# Side-chain replacements in a minibinder against holo-[acyl-carrier-protein] synthase

The target was holo-[acyl-carrier-protein] synthase from Bacilli.

Target sequence: MILGVGTDLVEINRIKNNYLRLAERVLTDKELKLFSEFQNEKRKLEYLAGRFAAKEAYAKALGTGIGDVSFKDIEVLHDELGKPYINVQNDTKVHLSISHTEQYAIAFVIIEK

Starting minibinder sequence: DNEDKLTEEELEEFMKEAKKVLKEAKKISRKLLKKEKEKGSPEYLRVKKFFRDAFKEAEKMMKEIKEAHNQ

Co-folded model of the target and the binder:
């Protein structure tokens, strides 16, 4: 059963000036660990924008509205091949498609039960 | 720090990457819609609408970026 579908787009220039504060509000501890390991600011911004777009798309797919605290309840990890996925603690299956450039990140989420 | 408009090259890269995301999503949506239809699911029309609305929103976002570039 499809519970919802969502998409979102993040403009990197809009998050650039305060991205460390945004990272602290949006990223989980595991995500922050990887975020801190990037040496390049552009790489940090692409990673953050990608996670932010993925979490926004997931929130839209849920259709319930998500506050700032809820972003930390959504965890985007990567598998052994480096493919991102949303780590869920329920019996749902989440399909995630995400990509980015230096300027934008886009995500598409499908929640299936 | 640079707020300059996208270059033509940057726009092409963005459009390429966005189309890849949408192509993957459309492939998955077709499989899931087929499963709902084969089950005779009462949810088929609702699920179809979910995908239609989300793809329309994604295409609108891409169009807005393209139009901003062409100004």
């Amino acid at each position: 059963m499809i519970l919802g579908v969502g998409t979102d787009l993040v403009e990197i220039n809009r998050i650039k000036n305060n991205y460390l504060r945004l990272a602290e509000r949006v990223l989980t501890d595991k995500e922050l660990k990887l975020f801190s390991e990037f040496q390049n600011e552009k790489r940090k911004l692409e990673y953050l924008a990608g996670r932010f777009a993925a979490k926004e798309a997931y929130a839209k797919a849920l259709g319930t509205g998500i506050g700032d605290v809820s972003f930390k309840d959504i965890e985007v990890l990567h598998d052994e091949l480096g493919k991102p996925y949303i780590n869920v603690q329920n019996d749902t299956k989440v399909h995630l498609s995400i990509s980015h450039t230096e300027q934008y990140a886009i995500a598409f989420v499908i929640i299936e039960k | 720090d640079n707020e300059d408009k996208l270059t033509e090259e940057e726009l092409e890269e963005f459009m390429k990457e966005a189309k890849k995301v949408l192509k993957e999503a459309k492939k998955i949506s077709r499989k899931l819609l087929k499963k709902e239809k084969e089950k005779g699911s009462p949810e088929y029309l609702r699920v179809k609408k979910f995908f239609r609305d989300a793809f329309k929103e994604a295409e609108k976002m891409m169009k807005e970026i393209k139009e901003a570039h062409n100004q």

All structures and effects on binding were predicted by computer rather than measured.

## 1. E17->L and M61->R

In the starting binder, E17 on helix 1 hydrogen-bonded to target S99 and touched T101, while M61 on helix 2 lay against target D8 and L9. With both replaced, the design ranked worse. It could not be placed reliably on the target, so its contacts offered no explanation.

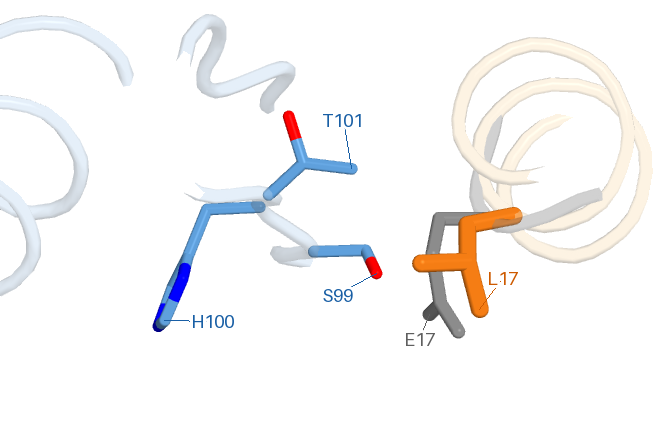
E17->L is shown with the old side chain in gray, the new one in orange, and target S99, H100 and T101 in blue. Throughout, dashed lines are the polar contacts of just the one model drawn; only those that persist from model to model count as bonds in the text.

## 2. A18->W and A58->H

The binder's A18 only grazed target I106, as A58 did target T7. Enlarging both gave a design that ranked better and became the current lead. H58 hydrogen-bonded to target T7 and rested against F108, whereas W18 still made little contact. This suggested that histidine filled a partly polar gap, although neither replacement was tested alone.

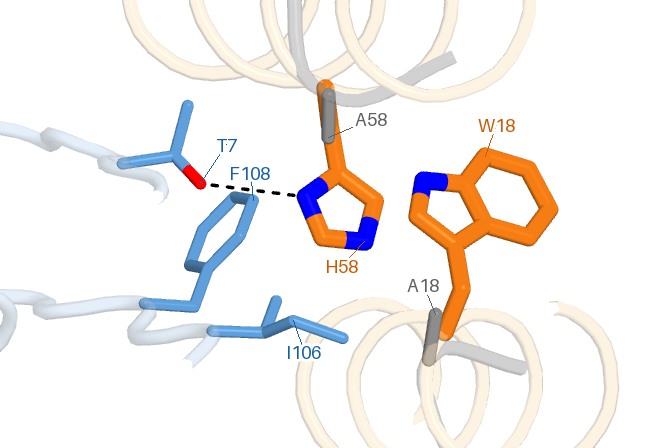
A58->H and A18->W are shown with target T7, I106 and F108.

## 3. F14->M and M61->N

Binder F14 contacted target L9, Y104 and I106, and binder M61 ran along target T7, D8 and L9. This design ranked lower than the current lead. M14 traded target L9 for T101, and N61 kept only L9. The shorter, polar asparagine may have covered that strand less well.

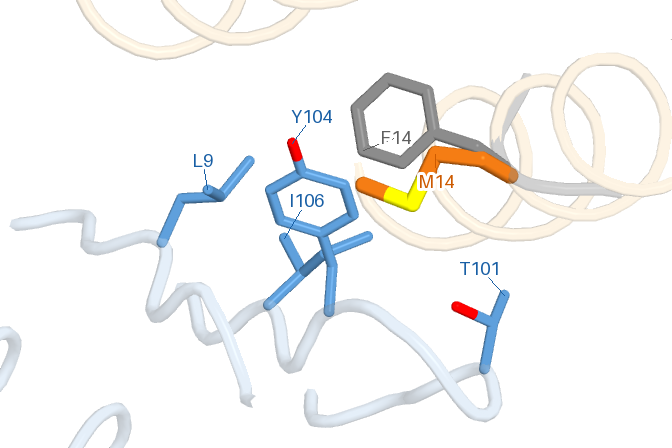
F14->M is shown with target L9, T101, Y104 and I106.

## 4. L6->M and E10->I

L6, in the binder's opening loop, touched target Q103 and Y104, and E10 on helix 1 hydrogen-bonded to Q103. The double replacement ranked far worse. No dependable binding arrangement emerged, and the two effects could not be separated.

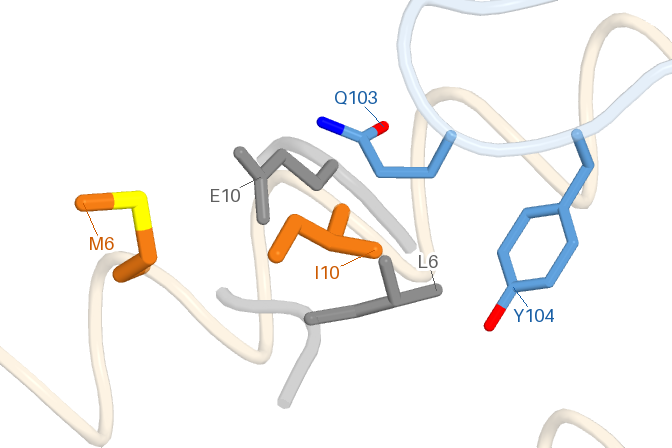
E10->I and L6->M are shown with target Q103 and Y104.

## 5. F51->S

F51 on binder helix 2 sat against target V5 and I110. With serine there, the design ranked far lower, and its placement became uncertain. A small hydroxyl side chain probably could not stand in for an aromatic ring over these hydrophobic residues.

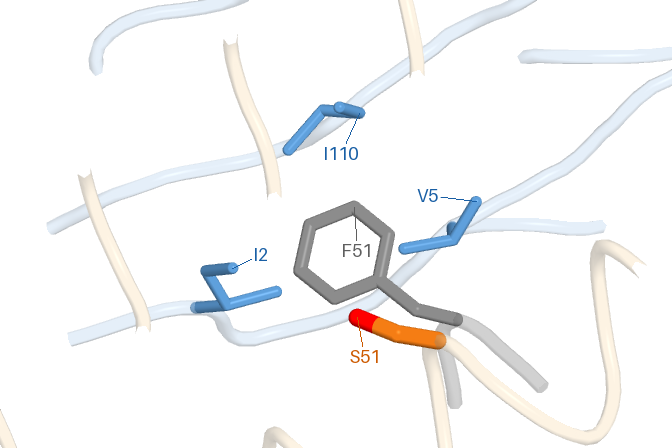
F51->S is shown with target I2, V5 and I110.

## 6. I28->K

I28 on binder helix 1 contacted target H95 and I110. The lysine design ranked far worse than the current lead and had no well-defined position on the target. The likely cost was putting a charge where a branched hydrocarbon had covered I110.

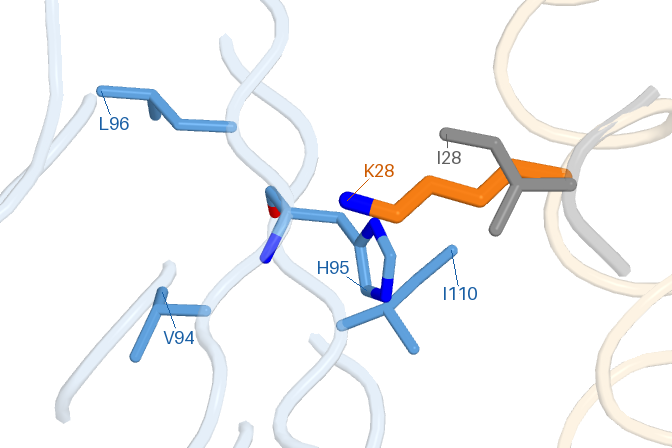
I28->K is overlaid on the earlier design's pose, beside target V94, H95, L96 and I110.

## 7. E57->W and H58->S

Binder E57 touched target T7 and formed a salt bridge with target K60. Its neighbor H58 hydrogen-bonded to target T7 and contacted F108. Replacing both ranked worse. The modelled complex was unreliable, but losing the charge pair, the histidine ring or both could have been responsible.

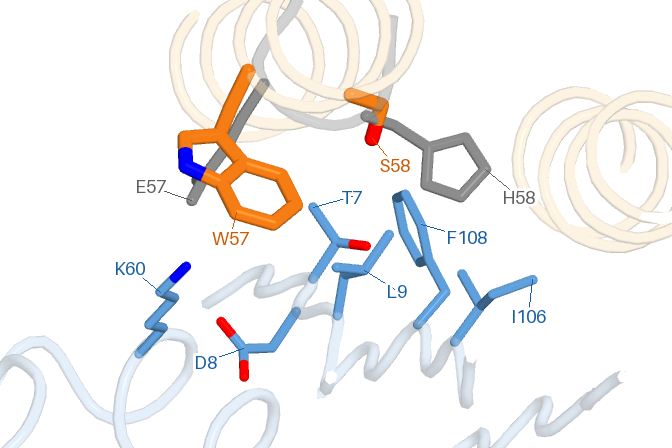
E57->W and H58->S are shown with target T7, K60, I106 and F108.

## 8. E10->N and F50->R

Binder E10 hydrogen-bonded to target Q103, and F50 on helix 2 lay across target L3, G4 and V5. This pair ranked far lower and yielded no trustworthy complex. Arginine's charge plausibly suited that nonpolar stretch poorly, though N10 may have contributed.

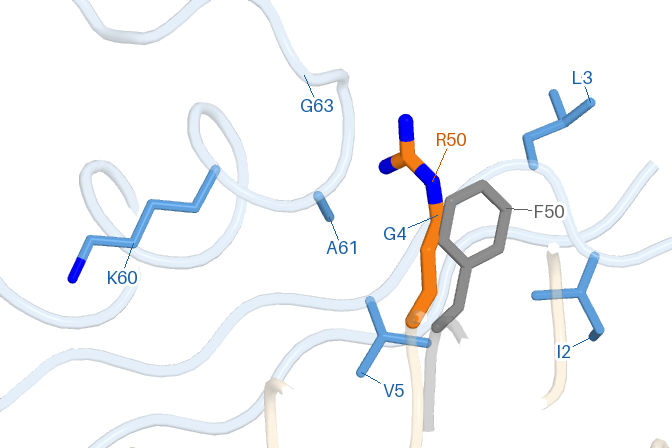
F50->R is shown with target I2, L3, G4, V5 and K60.

## 9. F55->L

F55 on binder helix 2 met target F108, ring against ring. Leucine at this position ranked worse. It still reached F108, so the difference may have lain in the quality of packing, with a flat aromatic side chain making the better partner.

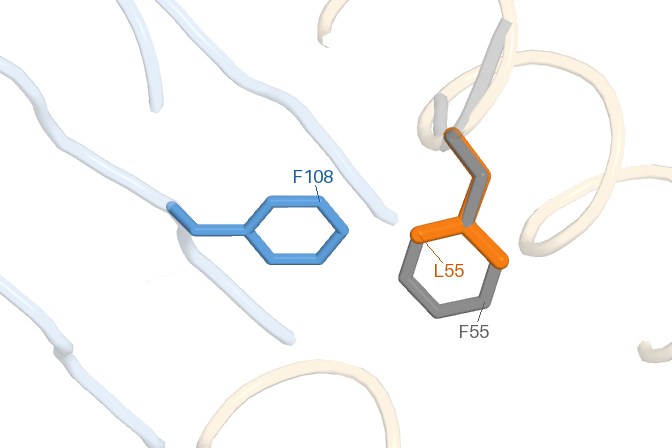
F55->L is shown with target F108.

## 10. F50->L

Binder F50, which covered target L3, G4 and V5, was next replaced alone. The design ranked far better and became the current lead, carrying W18, H58 and L50. Leucine only brushed target I2, G4 and V5, so added contact did not explain the gain. Possibly a smaller, still nonpolar side chain let the helix settle more comfortably against the strand.

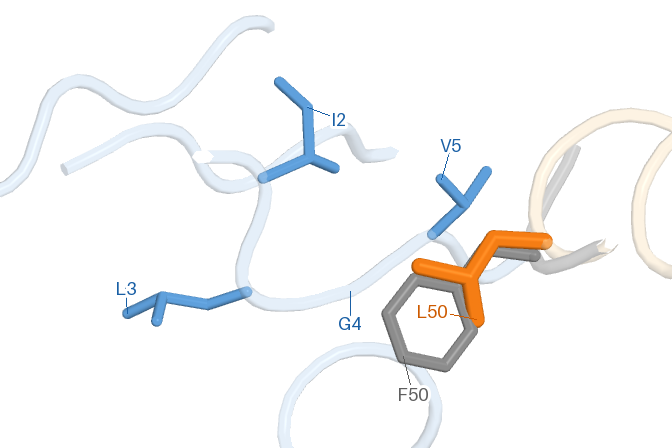
F50->L is shown with target I2, L3, G4 and V5.

## 11. F14->T and E17->M

Binder F14 touched target L9, Y104 and I106. One helical turn away, E17 hydrogen-bonded to target S99 and contacted T101. Together the replacements ranked higher, and both joined the current lead.

T14 retained only target Y104, but M17 spread across target S99, H100, T101, Y104 and I106. Binder H58 and M61 also gained contact with I106. Broad packing by the flexible methionine seemingly outweighed the lost hydrogen bond, perhaps using room freed by threonine, but the credit belonged to the pair.

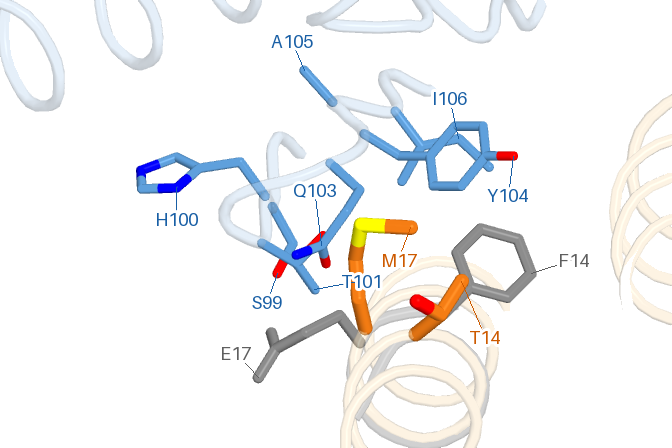
E17->M and F14->T are shown with target S99, H100, T101, Y104 and I106.

## 12. E57->Y and I65->K

Binder E57 paired with target K60 and touched T7, while I65, late in helix 2, contacted target L9 and Y104. The resulting design ranked far worse. Y57 kept T7 but lost the salt bridge. K65 hydrogen-bonded to Y104 but left L9, and binder M61 lost target T7, D8 and I106. The new hydrogen bond apparently could not repay these losses.

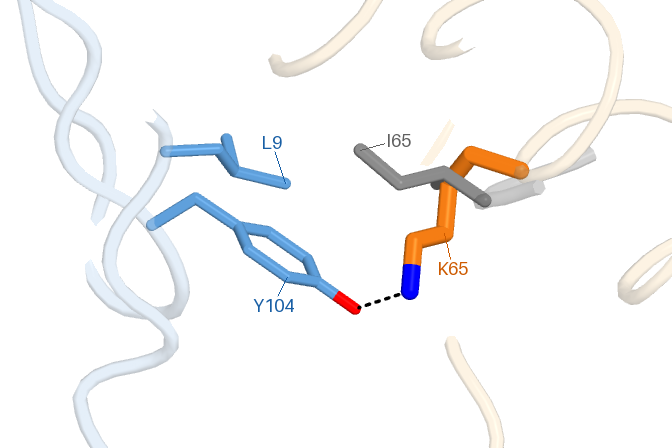
I65->K is shown with target L9 and Y104.

## 13. M17->R and M61->K

Binder M17 covered the target patch around S99 and Y104, and binder M61 spanned target T7, D8, L9 and I106. With both made positively charged, the design ranked far lower. R17 made only a hydrogen bond to the backbone of target H100, and K61 touched only L9. Although binder W18 picked up contacts nearby, the loss of methionine packing probably dominated.

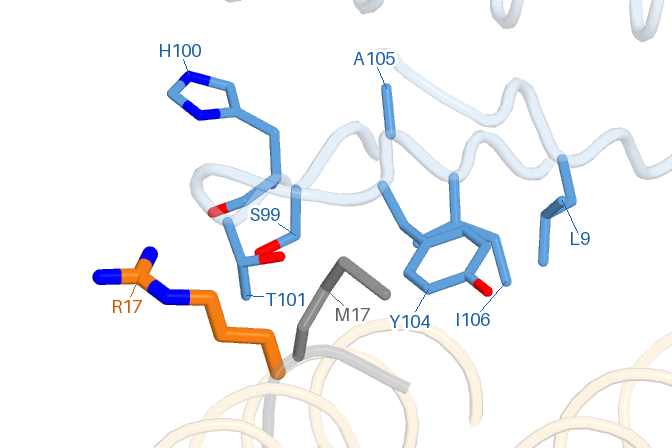
M17->R is shown with target S99, H100, T101, Y104 and I106.

## 14. D1->N and E10->Q

D1, at the binder's tip, had no consistent target partner, while binder E10 hydrogen-bonded to target Q103. The design ranked about the same, and the current lead was retained. N1 likewise found no partner, and Q10 touched Q103 without the hydrogen bond, suggesting that neither this bond nor the charge was essential.

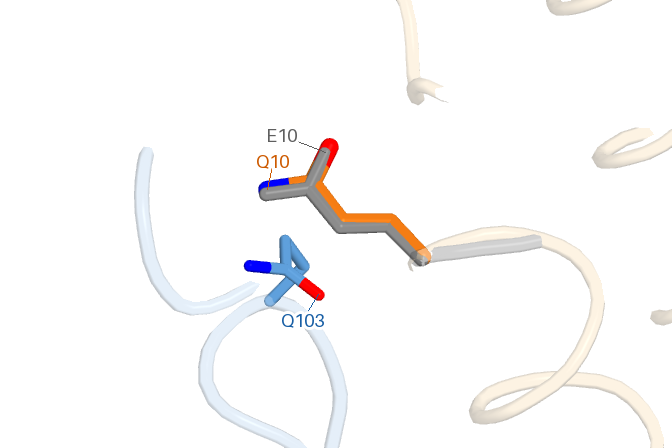
E10->Q is shown with target Q103.

## 15. I65->V

Binder I65 lay against target L9 and Y104. Shortening it to valine left the ranking essentially unchanged, and the replacement was not kept. V65 held Y104 but no longer reached L9, so that particular contact appeared dispensable.

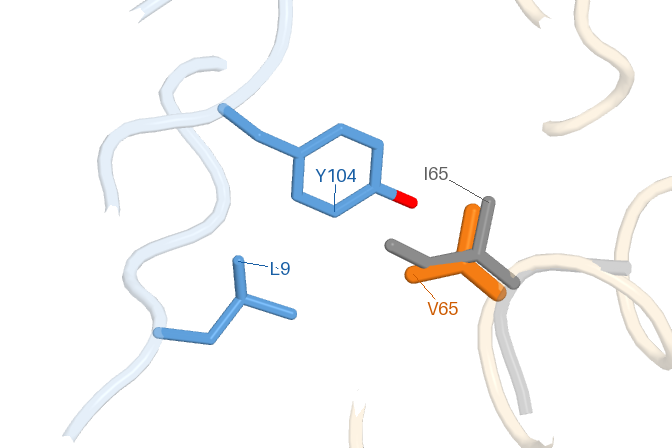
I65->V is shown with target L9 and Y104.

## 16. F55->W and E57->T

Binder F55 rested on target F108, and binder E57 engaged target T7 and K60. This combination ranked far worse, with no credible placement to inspect. The larger ring may have crowded F108, and threonine could not supply a salt bridge, but neither cause was isolated.

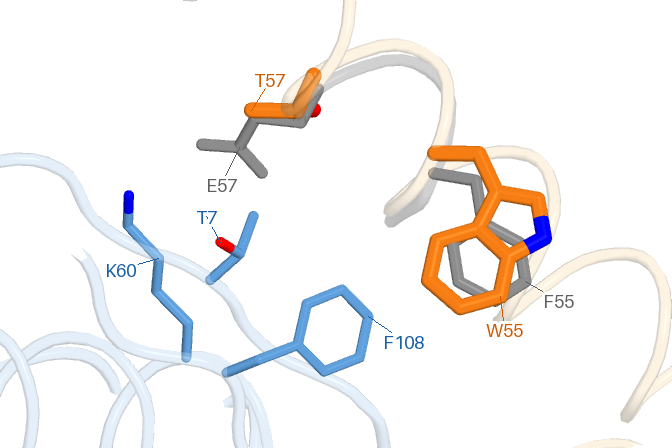
E57->T and F55->W are shown with target T7, K60 and F108.

## 17. M17->Q and A54->I

Binder M17 reached across target S99, H100, T101, Y104 and I106, while A54 on helix 2 fitted against target V5 and F108. The design ranked far lower than the current lead, and its binding geometry was unresolved. Glutamine may have been too polar for its patch, or isoleucine too bulky for the space alanine had occupied.

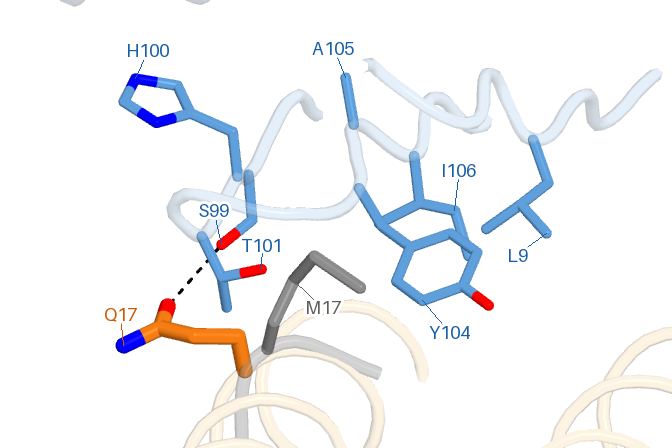
M17->Q is shown with target S99, H100, T101, Y104 and I106.

## The final design and what the predictions favored

Design 11 was the best overall. It carried F14->T, E17->M, A18->W, F50->L and A58->H, ranked far better than the start, and had a confidently predicted interface.

Final sequence: DNEDKLTEEELEETMKMWKKVLKEAKKISRKLLKKEKEKGSPEYLRVKKLFRDAFKEHEKMMKEIKEAHNQ

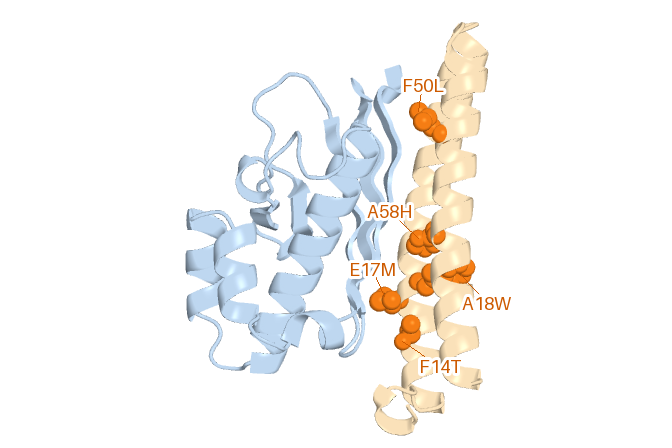
The final complex is shown with the target in pale blue, the binder in pale orange, and side chains that differ from the start as orange spheres.

The predictions favored two helices laying a largely nonpolar face across the target's strands. Single replacements gave the clearest support to binder F51 over target V5 and I110, binder I28 against target H95 and I110, and an aromatic binder F55 against target F108. At binder position 50, leucine was much preferred to phenylalanine despite making less contact.

Paired replacements pointed, less directly, to methionines at binder positions 17 and 61, both reaching target I106, and to a small residue at 54. The binder's M17 was favored together with T14, and H58 together with W18. The polar contacts that appeared worth keeping linked binder H58 to target T7 and binder E57 to target K60. The binder tolerated glutamine at 10 and valine at 65.

The changes to avoid were a small polar side chain at binder position 51 and positive charge on the packing face. Every design that introduced lysine or arginine at binder position 17, 28, 50, 61 or 65 ranked lower, although only I28->K was tested alone. New hydrogen bonds did not rescue predicted binding when they came at the expense of nonpolar packing.